Engineer: The binder covers a mostly helical surface of nucleoid-associated protein B7Y25_05155 from Pseudomonadota. That surface is rich in methionine and leucine, is dotted with charged and polar residues, and is bordered by a few loops. Two helices of the binder and the loop after them lie against it. These are the sequences.

Target: MQNFSKMMKEAQKLQSNMASIQEKVAQQTVEGSSGAGLVKILFNGKGDVLSISLDPSLLNPDEGDVLEDLLVAAFSDGKHKAEAMMADEMEKVMGGMKGLGGLSLPF

Starting binder: SSPFLDLLRRIYQLFRAALEGPDPEDLEAAYELLRELLMEMLRLAFSESDRESVIEFAEPMRREFQRAMRRREERRRRRRHS

Folding the sequences together gives this model.
């Protein structure tokens, strides 16, 4: 069927484009941070945590709740950055076809 | 809408197009490729909402595929006996 051939070609194109996303994000890192850089968490493009860096000033045993809050914030920041990078790559796969997604009214 | 959801919709659109084919082998090949794309979407998902969306697309796809394969297998058996 002609519709089947067209469908398979589109599916194979999408498969190739998604493999490209996988390659790009697997080799990239993002850094989540909080406390103006006192906490830094390095993630890979898949969102795995690769390392954590803490400013020594945060190692006060009387202020553990401050460290915990900053860790949560840095993790959230890194996750949002990784999500944004992935969304950008996915938008490229959809090809600028959605470049008019916020389309102006025809006037 | 999110680029993640847009990709899921595209995968489903391709599946709907594949359902128009009469041969069980064509539909099976298409479904296997599209199911693999859904698995890749799961690997790319960062949020529980995105993971839930993959499942919400995959369930009806699987059910429609199973129904369609039974009907197409009946036609395929007739061709083998002709």
């Amino acid at each position: 069927m002609q519709n089947f051939s067209k469908m398979m070609k589109e599916a194979q194109k999408l498969q190739s484009n998604m493999a490209s996303i996988q390659e790009k994000v697997a080799q990239q890192t993002v850094e989540g941070s909080s406390g103006a850089g006192l906490v830094k968490i390095l993630f890979n493009g898949k969102g795995d945590v690769l390392s954590i860096s803490l400013d020594p000033s945060l190692l006060n045993p009387d202020e553990g709740d401050v460290l915990e809050d900053l860790l949560v914030a840095a993790f959230s920041d890194g996750k949002h950055k990784a999500e944004a990078m992935m969304a950008d790559e996915m938008e490229k796969v959809m090809g600028g076809m959605k470049g008019l997604g916020g389309l102006s009214l025809p006037f | 809408s999110s680029p993640f959801l847009d990709l899921l919709r595209r995968i489903y659109q391709l599946f709907r197009a594949a359902l128009e084919g009469p041969d069980p082998e064509d539909l099976e090949a298409a479904y296997e490729l599209l199911r693999e794309l859904l698995m890749e979407m799961l690997r790319l998902a960062f949020s529980e909402s995105d993971r839930e969306s993959v499942i919400e697309f995959a369930e009806p796809m699987r059910r429609e595929f199973q129904r369609a394969m039974r009907r197409r297998e009946e036609r395929r058996r007739r061709r083998r006996h002709s």

Analyst: Structures and interface rankings alike are computed here, and no laboratory experiment stands behind either. The starting binder is the first working design, and each trial is compared with whichever design holds that place.

Engineer: Trial 1 makes two substitutions, P22H and M41I. P22, in the loop between the helices, touches the target's M1. M41, on helix 2, packs against the target's M18. What happens?

Analyst: Computed binding goes down sharply, and the working design stays as it was. The model doesn't settle on a trustworthy placement, so there are no new contacts to explain the drop, and the two substitutions can't be separated.

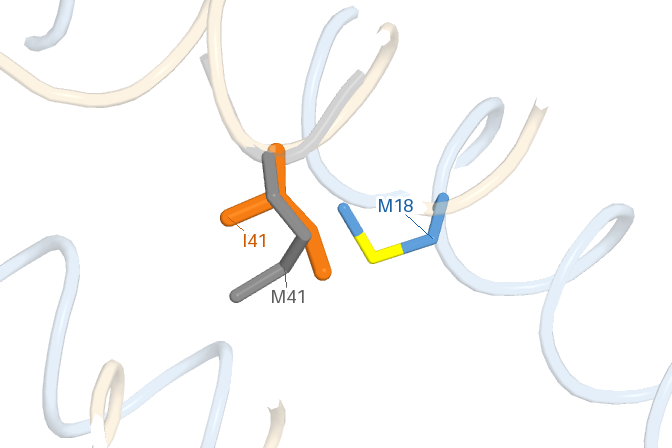
Binder substitution M41I beside the target's M18, with the old side chain in gray, the new one in orange and the target in blue. Throughout, dashed lines are the polar contacts of just the one model drawn; the text counts only contacts that most of the models share.

Engineer: Trial 2 pairs E20K with M41F. E20, near the end of helix 1, has no steady contact, while M41 still packs against the target's M18. How does an aromatic ring do there?

Analyst: The pair is expected to hurt badly, so neither change is kept. Again no reliable pose emerges. A bulky ring may fit poorly near M18, but E20K changed too, and the contacts can't decide between them.

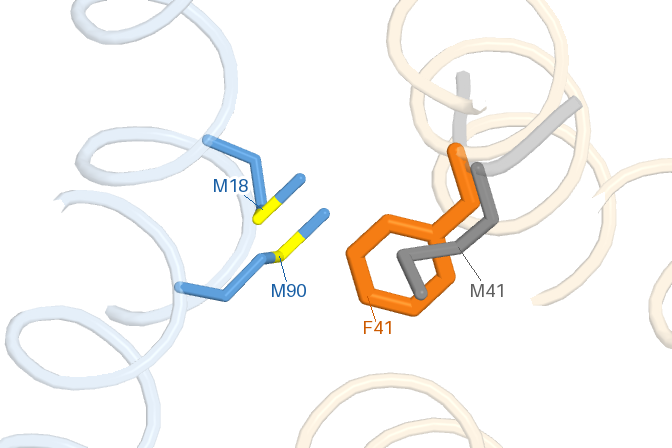
Binder substitution M41F, with the target's M18 and M90.

Engineer: Trial 3 combines P3L and L27Y. P3, at the start of helix 1, packs on the target's A87 and M90. L27, on helix 2, makes no steady contact with the target.

Analyst: A steep fall in computed binding, and both are dropped. With no dependable pose, the contacts give no reason.

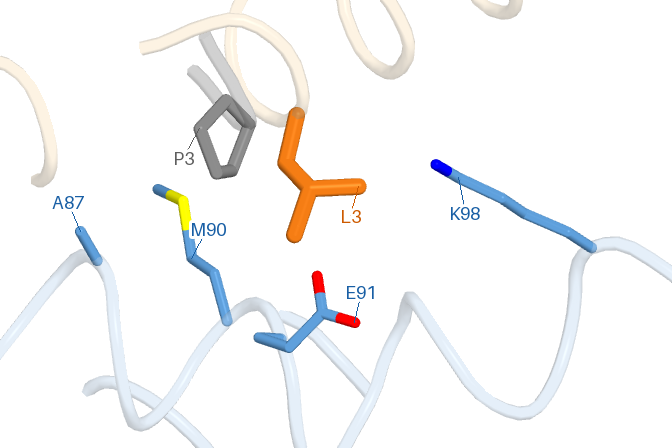
Binder substitution P3L, with the target's A87, M90, E91 and K98.

Engineer: Trial 4 brings D6R and L44M. D6, on helix 1, only grazes the target's M94. L44, on helix 2, packs on the target's Q22, M86 and M90. Does swapping a negative charge for a positive one matter?

Analyst: Computed binding goes up, and both substitutions enter the working design. R6 now forms a salt bridge with the target's E91, while M44 keeps all three of L44's contacts. The opposite charges probably contribute, though the trial doesn't isolate them from L44M.

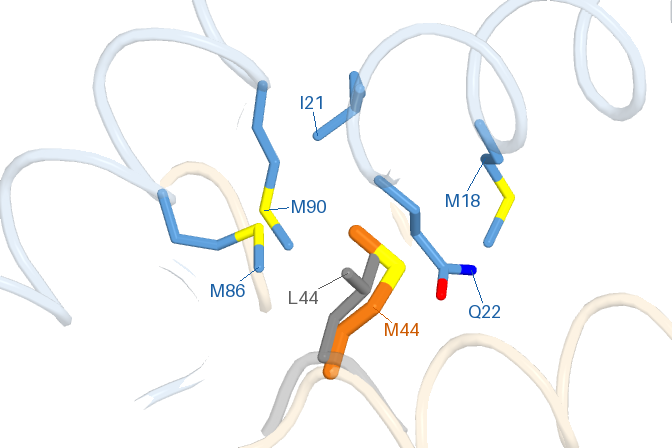
Binder substitution L44M, with the target's M18, I21, Q22, M86 and M90.

Engineer: Trial 5 tries A30G and E36N, both on helix 2. In the working design A30 packs on the target's F4, and E36 lightly touches the target's Q15.

Analyst: No real change is predicted, so the working design stands. G30 only skims the target's M7 and M8, and N36 has no steady contact. Alanine's side chain is already small, so removing it may cost little, but one substitution could also be masking the other.

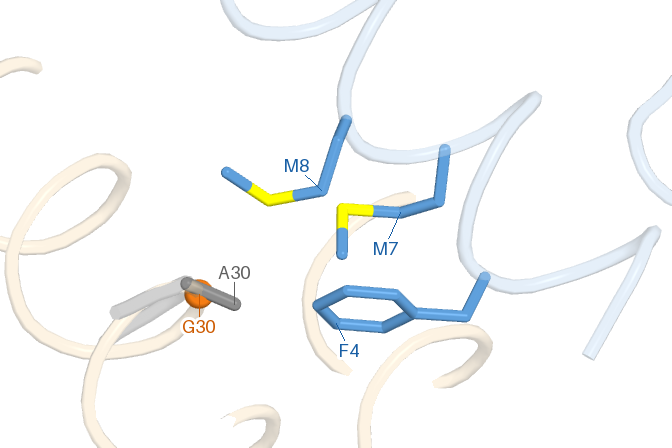
Binder substitution A30G, with the target's F4, M7 and M8.

Engineer: Trial 6 has three: A17V, D26E and F46M. A17, on helix 1, packs on the target's M7. D26, on helix 2, packs on the target's F4. F46, in the loop after helix 2, covers the target's K46, G47, A82, E83 and M86, and its backbone hydrogen-bonds to the target's K79.

Analyst: Together they are expected to help, and all three are carried forward. V17 reaches the target's N3 as well as M7, and E26 stays on F4. M46 keeps K46, A82, E83 and M86 but gives up G47 and the hydrogen bond. Valine's larger greasy surface may favor the contact with M7, though no single substitution can claim the gain.

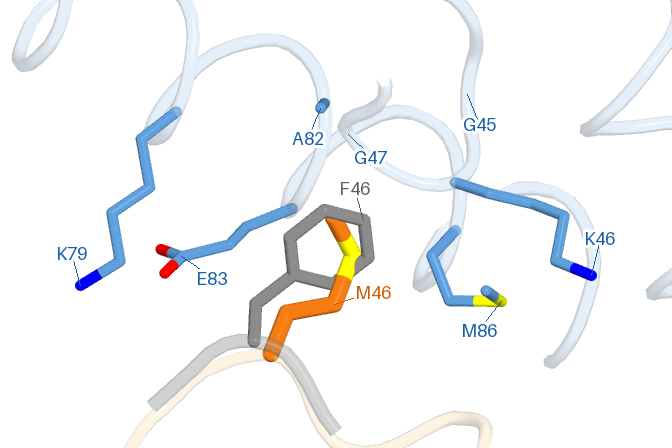
Binder substitution F46M, with the target's G45, K46, G47, K79, A82, E83 and M86.

Engineer: Trial 7 returns to helix 1 with R6M and I11L. R6 holds the salt bridge to the target's E91, and I11 barely meets the target's L14.

Analyst: Computed binding goes down, and the working design keeps R6 and I11. M6 merely brushes the target's K98, and L11 sits much as I11 did. Losing the charge pairing with E91 is the likelier cause, since an uncharged methionine can't replace it.

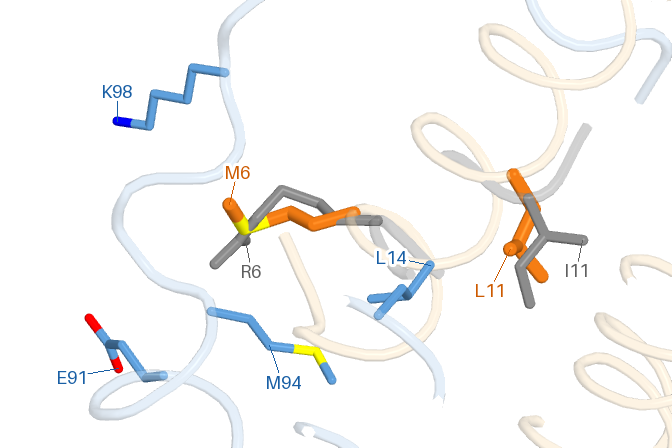
Binder substitutions R6M and I11L, with the target's L14, E91, M94 and K98.

Engineer: Trial 8 substitutes R9Q and Y12M, also on helix 1. Both old residues pack on the target's L105, in a loop.

Analyst: The prediction hardly moves, and neither is adopted. Q9 and M12 both lose steady contact with the target. The contacts with L105 therefore seem to add little to the computed interface.

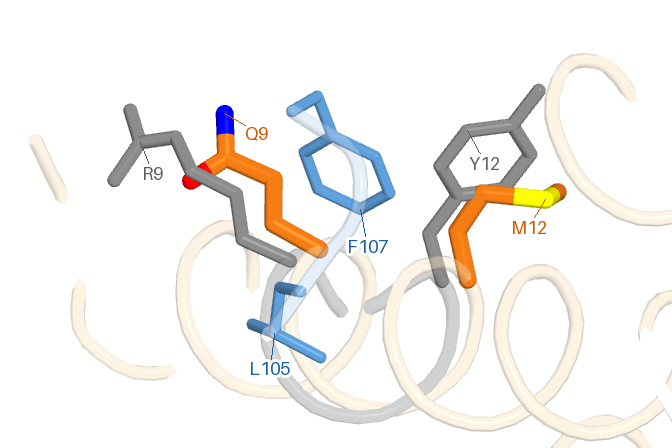
Binder substitutions R9Q and Y12M, with the target's L105 and F107.

Engineer: Trial 9 enlarges two alanines, A18V and A30V. A18, on helix 1, just reaches the target's M7, and A30, on helix 2, packs on the target's F4 and M7. Does more greasy surface pay off?

Analyst: It is expected to hurt, so both alanines stay. V18 does pack on M7, and V30 on F4 and M8. Meanwhile V17 loses N3, L33 loses M8 and M44 loses M18. The added bulk may be disturbing neighboring contacts.

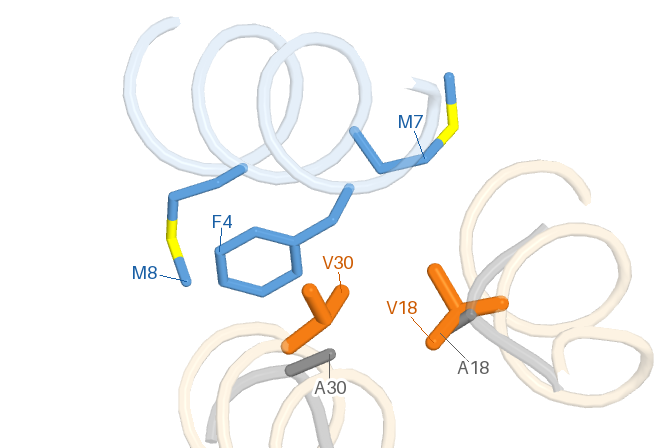
Binder substitutions A18V and A30V, with the target's F4, M7 and M8.

Engineer: Trial 10 shrinks one side chain with M41A and adds S47N. M41 packs on the target's M18, and S47, in the loop, barely touches the target's E83.

Analyst: Up goes computed binding, and both join the working design. A41 now only grazes M18, and N47 is no closer to E83 than S47 was. Elsewhere, L7 gains the target's L14 and M18, and R10 gains L14. A smaller residue at 41 may let the helices settle closer, though S47N came along with it.

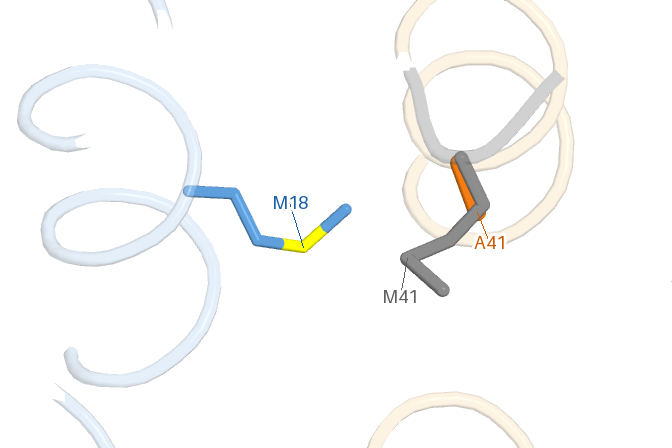
Binder substitution M41A beside the target's M18.

Engineer: Trial 11 tests A41V with M46R. A41 lightly touches the target's M18, and M46 packs on the target's K46, A82, E83 and M86.

Analyst: Computed binding drops, so A41 and M46 remain. V41 packs on M18 more fully, yet R10 loses L14. R46's side chain hydrogen-bonds to the backbone of the target's G45 and still meets K46, E83 and M86, but not A82. Placing a positive charge beside the target's K46 could be unfavorable, and the extra bulk at 41 could also be to blame.

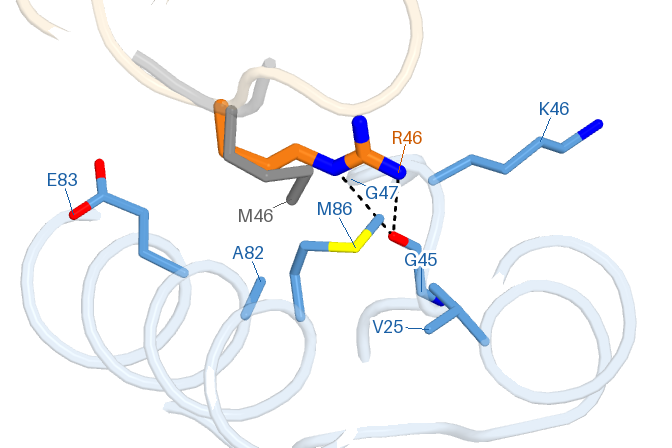
Binder substitution M46R, with the target's V25, G45, K46, G47, A82, E83 and M86.

Engineer: Trial 12 pairs L7M with L33H. L7, on helix 1, packs on the target's L14, M18, M90 and M94. L33, on helix 2, packs on the target's M8 and A11.

Analyst: The two designs come out level, and the leucines stay. M7 keeps everything but L14, and H33 holds both of its contacts. Methionine is greasy like leucine, which may be why the swap at 7 is tolerated.

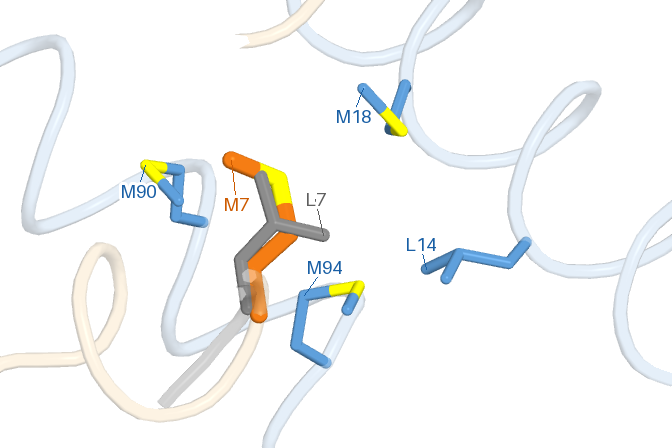
Binder substitution L7M, with the target's L14, M18, M90 and M94.

Engineer: Trial 13 makes three: L33W, E40L and N47H. L33 packs on the target's M8 and A11. E40, on helix 2, packs on the target's M18 and hydrogen-bonds to the target's Q22. N47 grazes the target's E83.

Analyst: The set is expected to hurt and is not kept. W33 packs on M8, Q12 and Q15 and hydrogen-bonds to Q15, but leaves A11. H47 packs on E83. L40 stays on M18 but loses the hydrogen bond to Q22, which a greasy side chain can't make. That loss may matter, though the large ring at 33 is an equally open explanation.

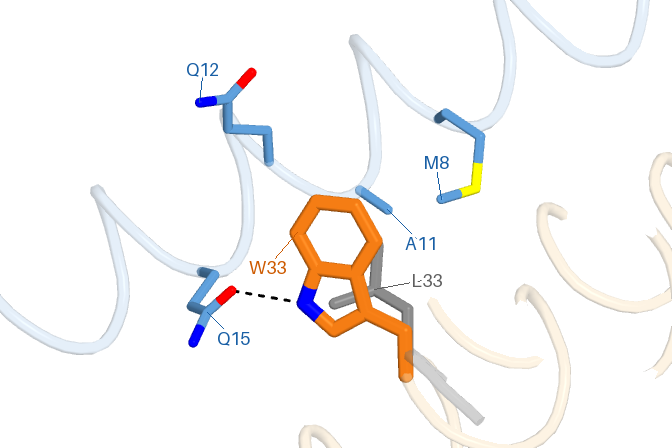
Binder substitution L33W, with the target's M8, A11, Q12 and Q15.

Engineer: Trial 14 swaps in F4V, Q13V and A30I. The binder's F4 packs on the target's M90, Q13 on the target's L105, and A30 on the target's M7.

Analyst: Computed binding goes down, and the working design is unchanged. V4 still meets M90, V13 adds L100, and I30 spreads over the target's F4, M7 and M8. More contacts don't bring a better prediction here. Bulk at 30 is a possible reason, but three substitutions changed at once.

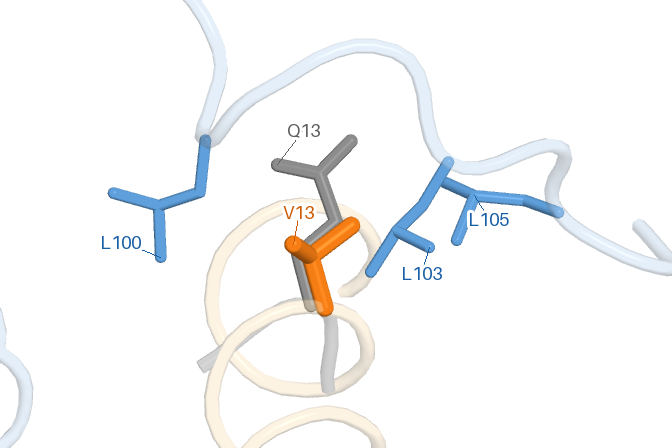
Binder substitution Q13V, with the target's L100, L103 and L105.

Engineer: Trial 15 puts aromatics on helix 2, A30W and L33Y. A30 packs on the target's M7, and L33 on the target's M8 and A11.

Analyst: A large loss is predicted, and both are set aside. No convincing pose is found, so the contacts can't say why. Tryptophan is far larger than alanine, which may be too much at 30.

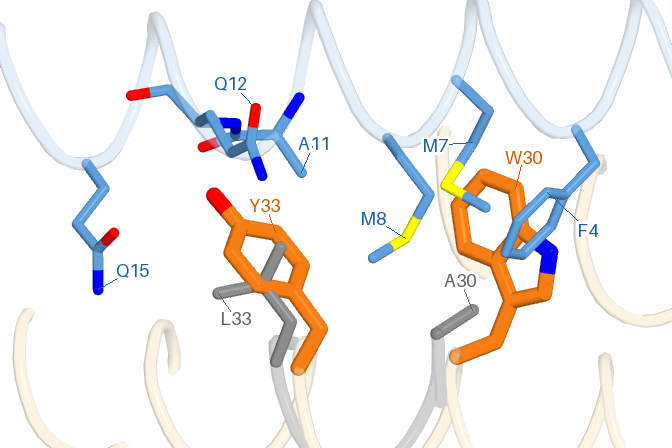
Binder substitutions A30W and L33Y laid onto the earlier design's pose, with the target's F4, M7, M8, A11, Q12 and Q15.

Engineer: Trial 16 changes helix 1 with F4A, R6H and V17Y. The binder's F4 packs on the target's M90, R6 pairs with the target's E91, and V17 packs on the target's M7.

Analyst: These are expected to hurt, and none is retained. A4 has no steady contact, and H6 packs on M90 without the salt bridge. Y17 reaches N3, M7 and L103, while L7 loses M90 and M94. Losing both the ring at 4 and the charge pairing at 6 probably outweighs what Y17 gains, though the shares are unknown.

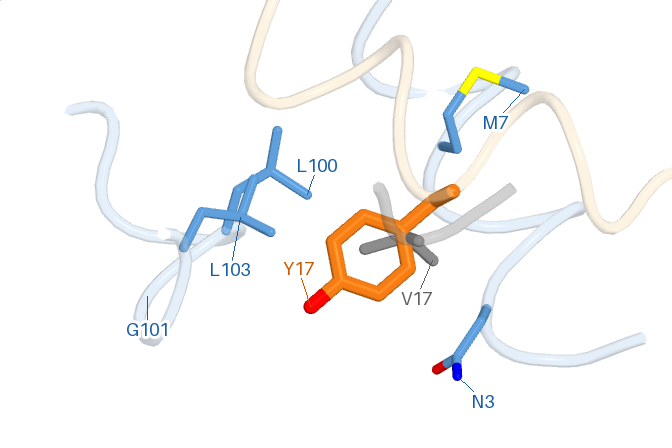
Binder substitution V17Y, with the target's N3, M7, L100, G101 and L103.

Engineer: Which design stands at the end?

Analyst: The one from trial 10, carrying D6R, A17V, D26E, M41A, L44M, F46M and S47N. Its computed binding is far better than the starting design's.

Final binder: SSPFLRLLRRIYQLFRVALEGPDPEELEAAYELLRELLMEALRMAMNESDRESVIEFAEPMRREFQRAMRRREERRRRRRHS

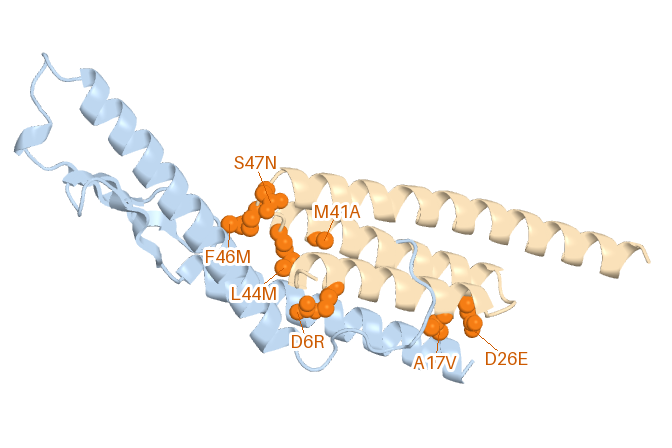
The whole final complex, with the target in pale blue, the binder in pale orange and the side chains that differ from the start as orange spheres.

Engineer: What does this target want from a binder?

Analyst: The predictions favor greasy side chains at 4, 7, 17, 37 and 44, set against the target's methionines and leucines, with leucine or methionine equally acceptable at 7 as far as trial 12 can tell. They favor arginine at 6, facing E91: both trials that removed it fared worse, though never alone. Glutamate at 40 can pair with Q22, and methionine suits 46 better than arginine, with the same doubt.

Small residues look best at 30 and 41. Every larger residue tried at 30 came with a worse prediction, while glycine made no difference. At 41, alanine came out ahead of methionine, and valine, isoleucine and phenylalanine all sat in losing sets. At 33, leucine is a safe choice, histidine looks tolerable, and the large aromatics are best avoided. Contacts with L105 from 9 and 12 seem dispensable. Above all, a new contact is no guarantee of a better prediction if it disturbs its neighbors.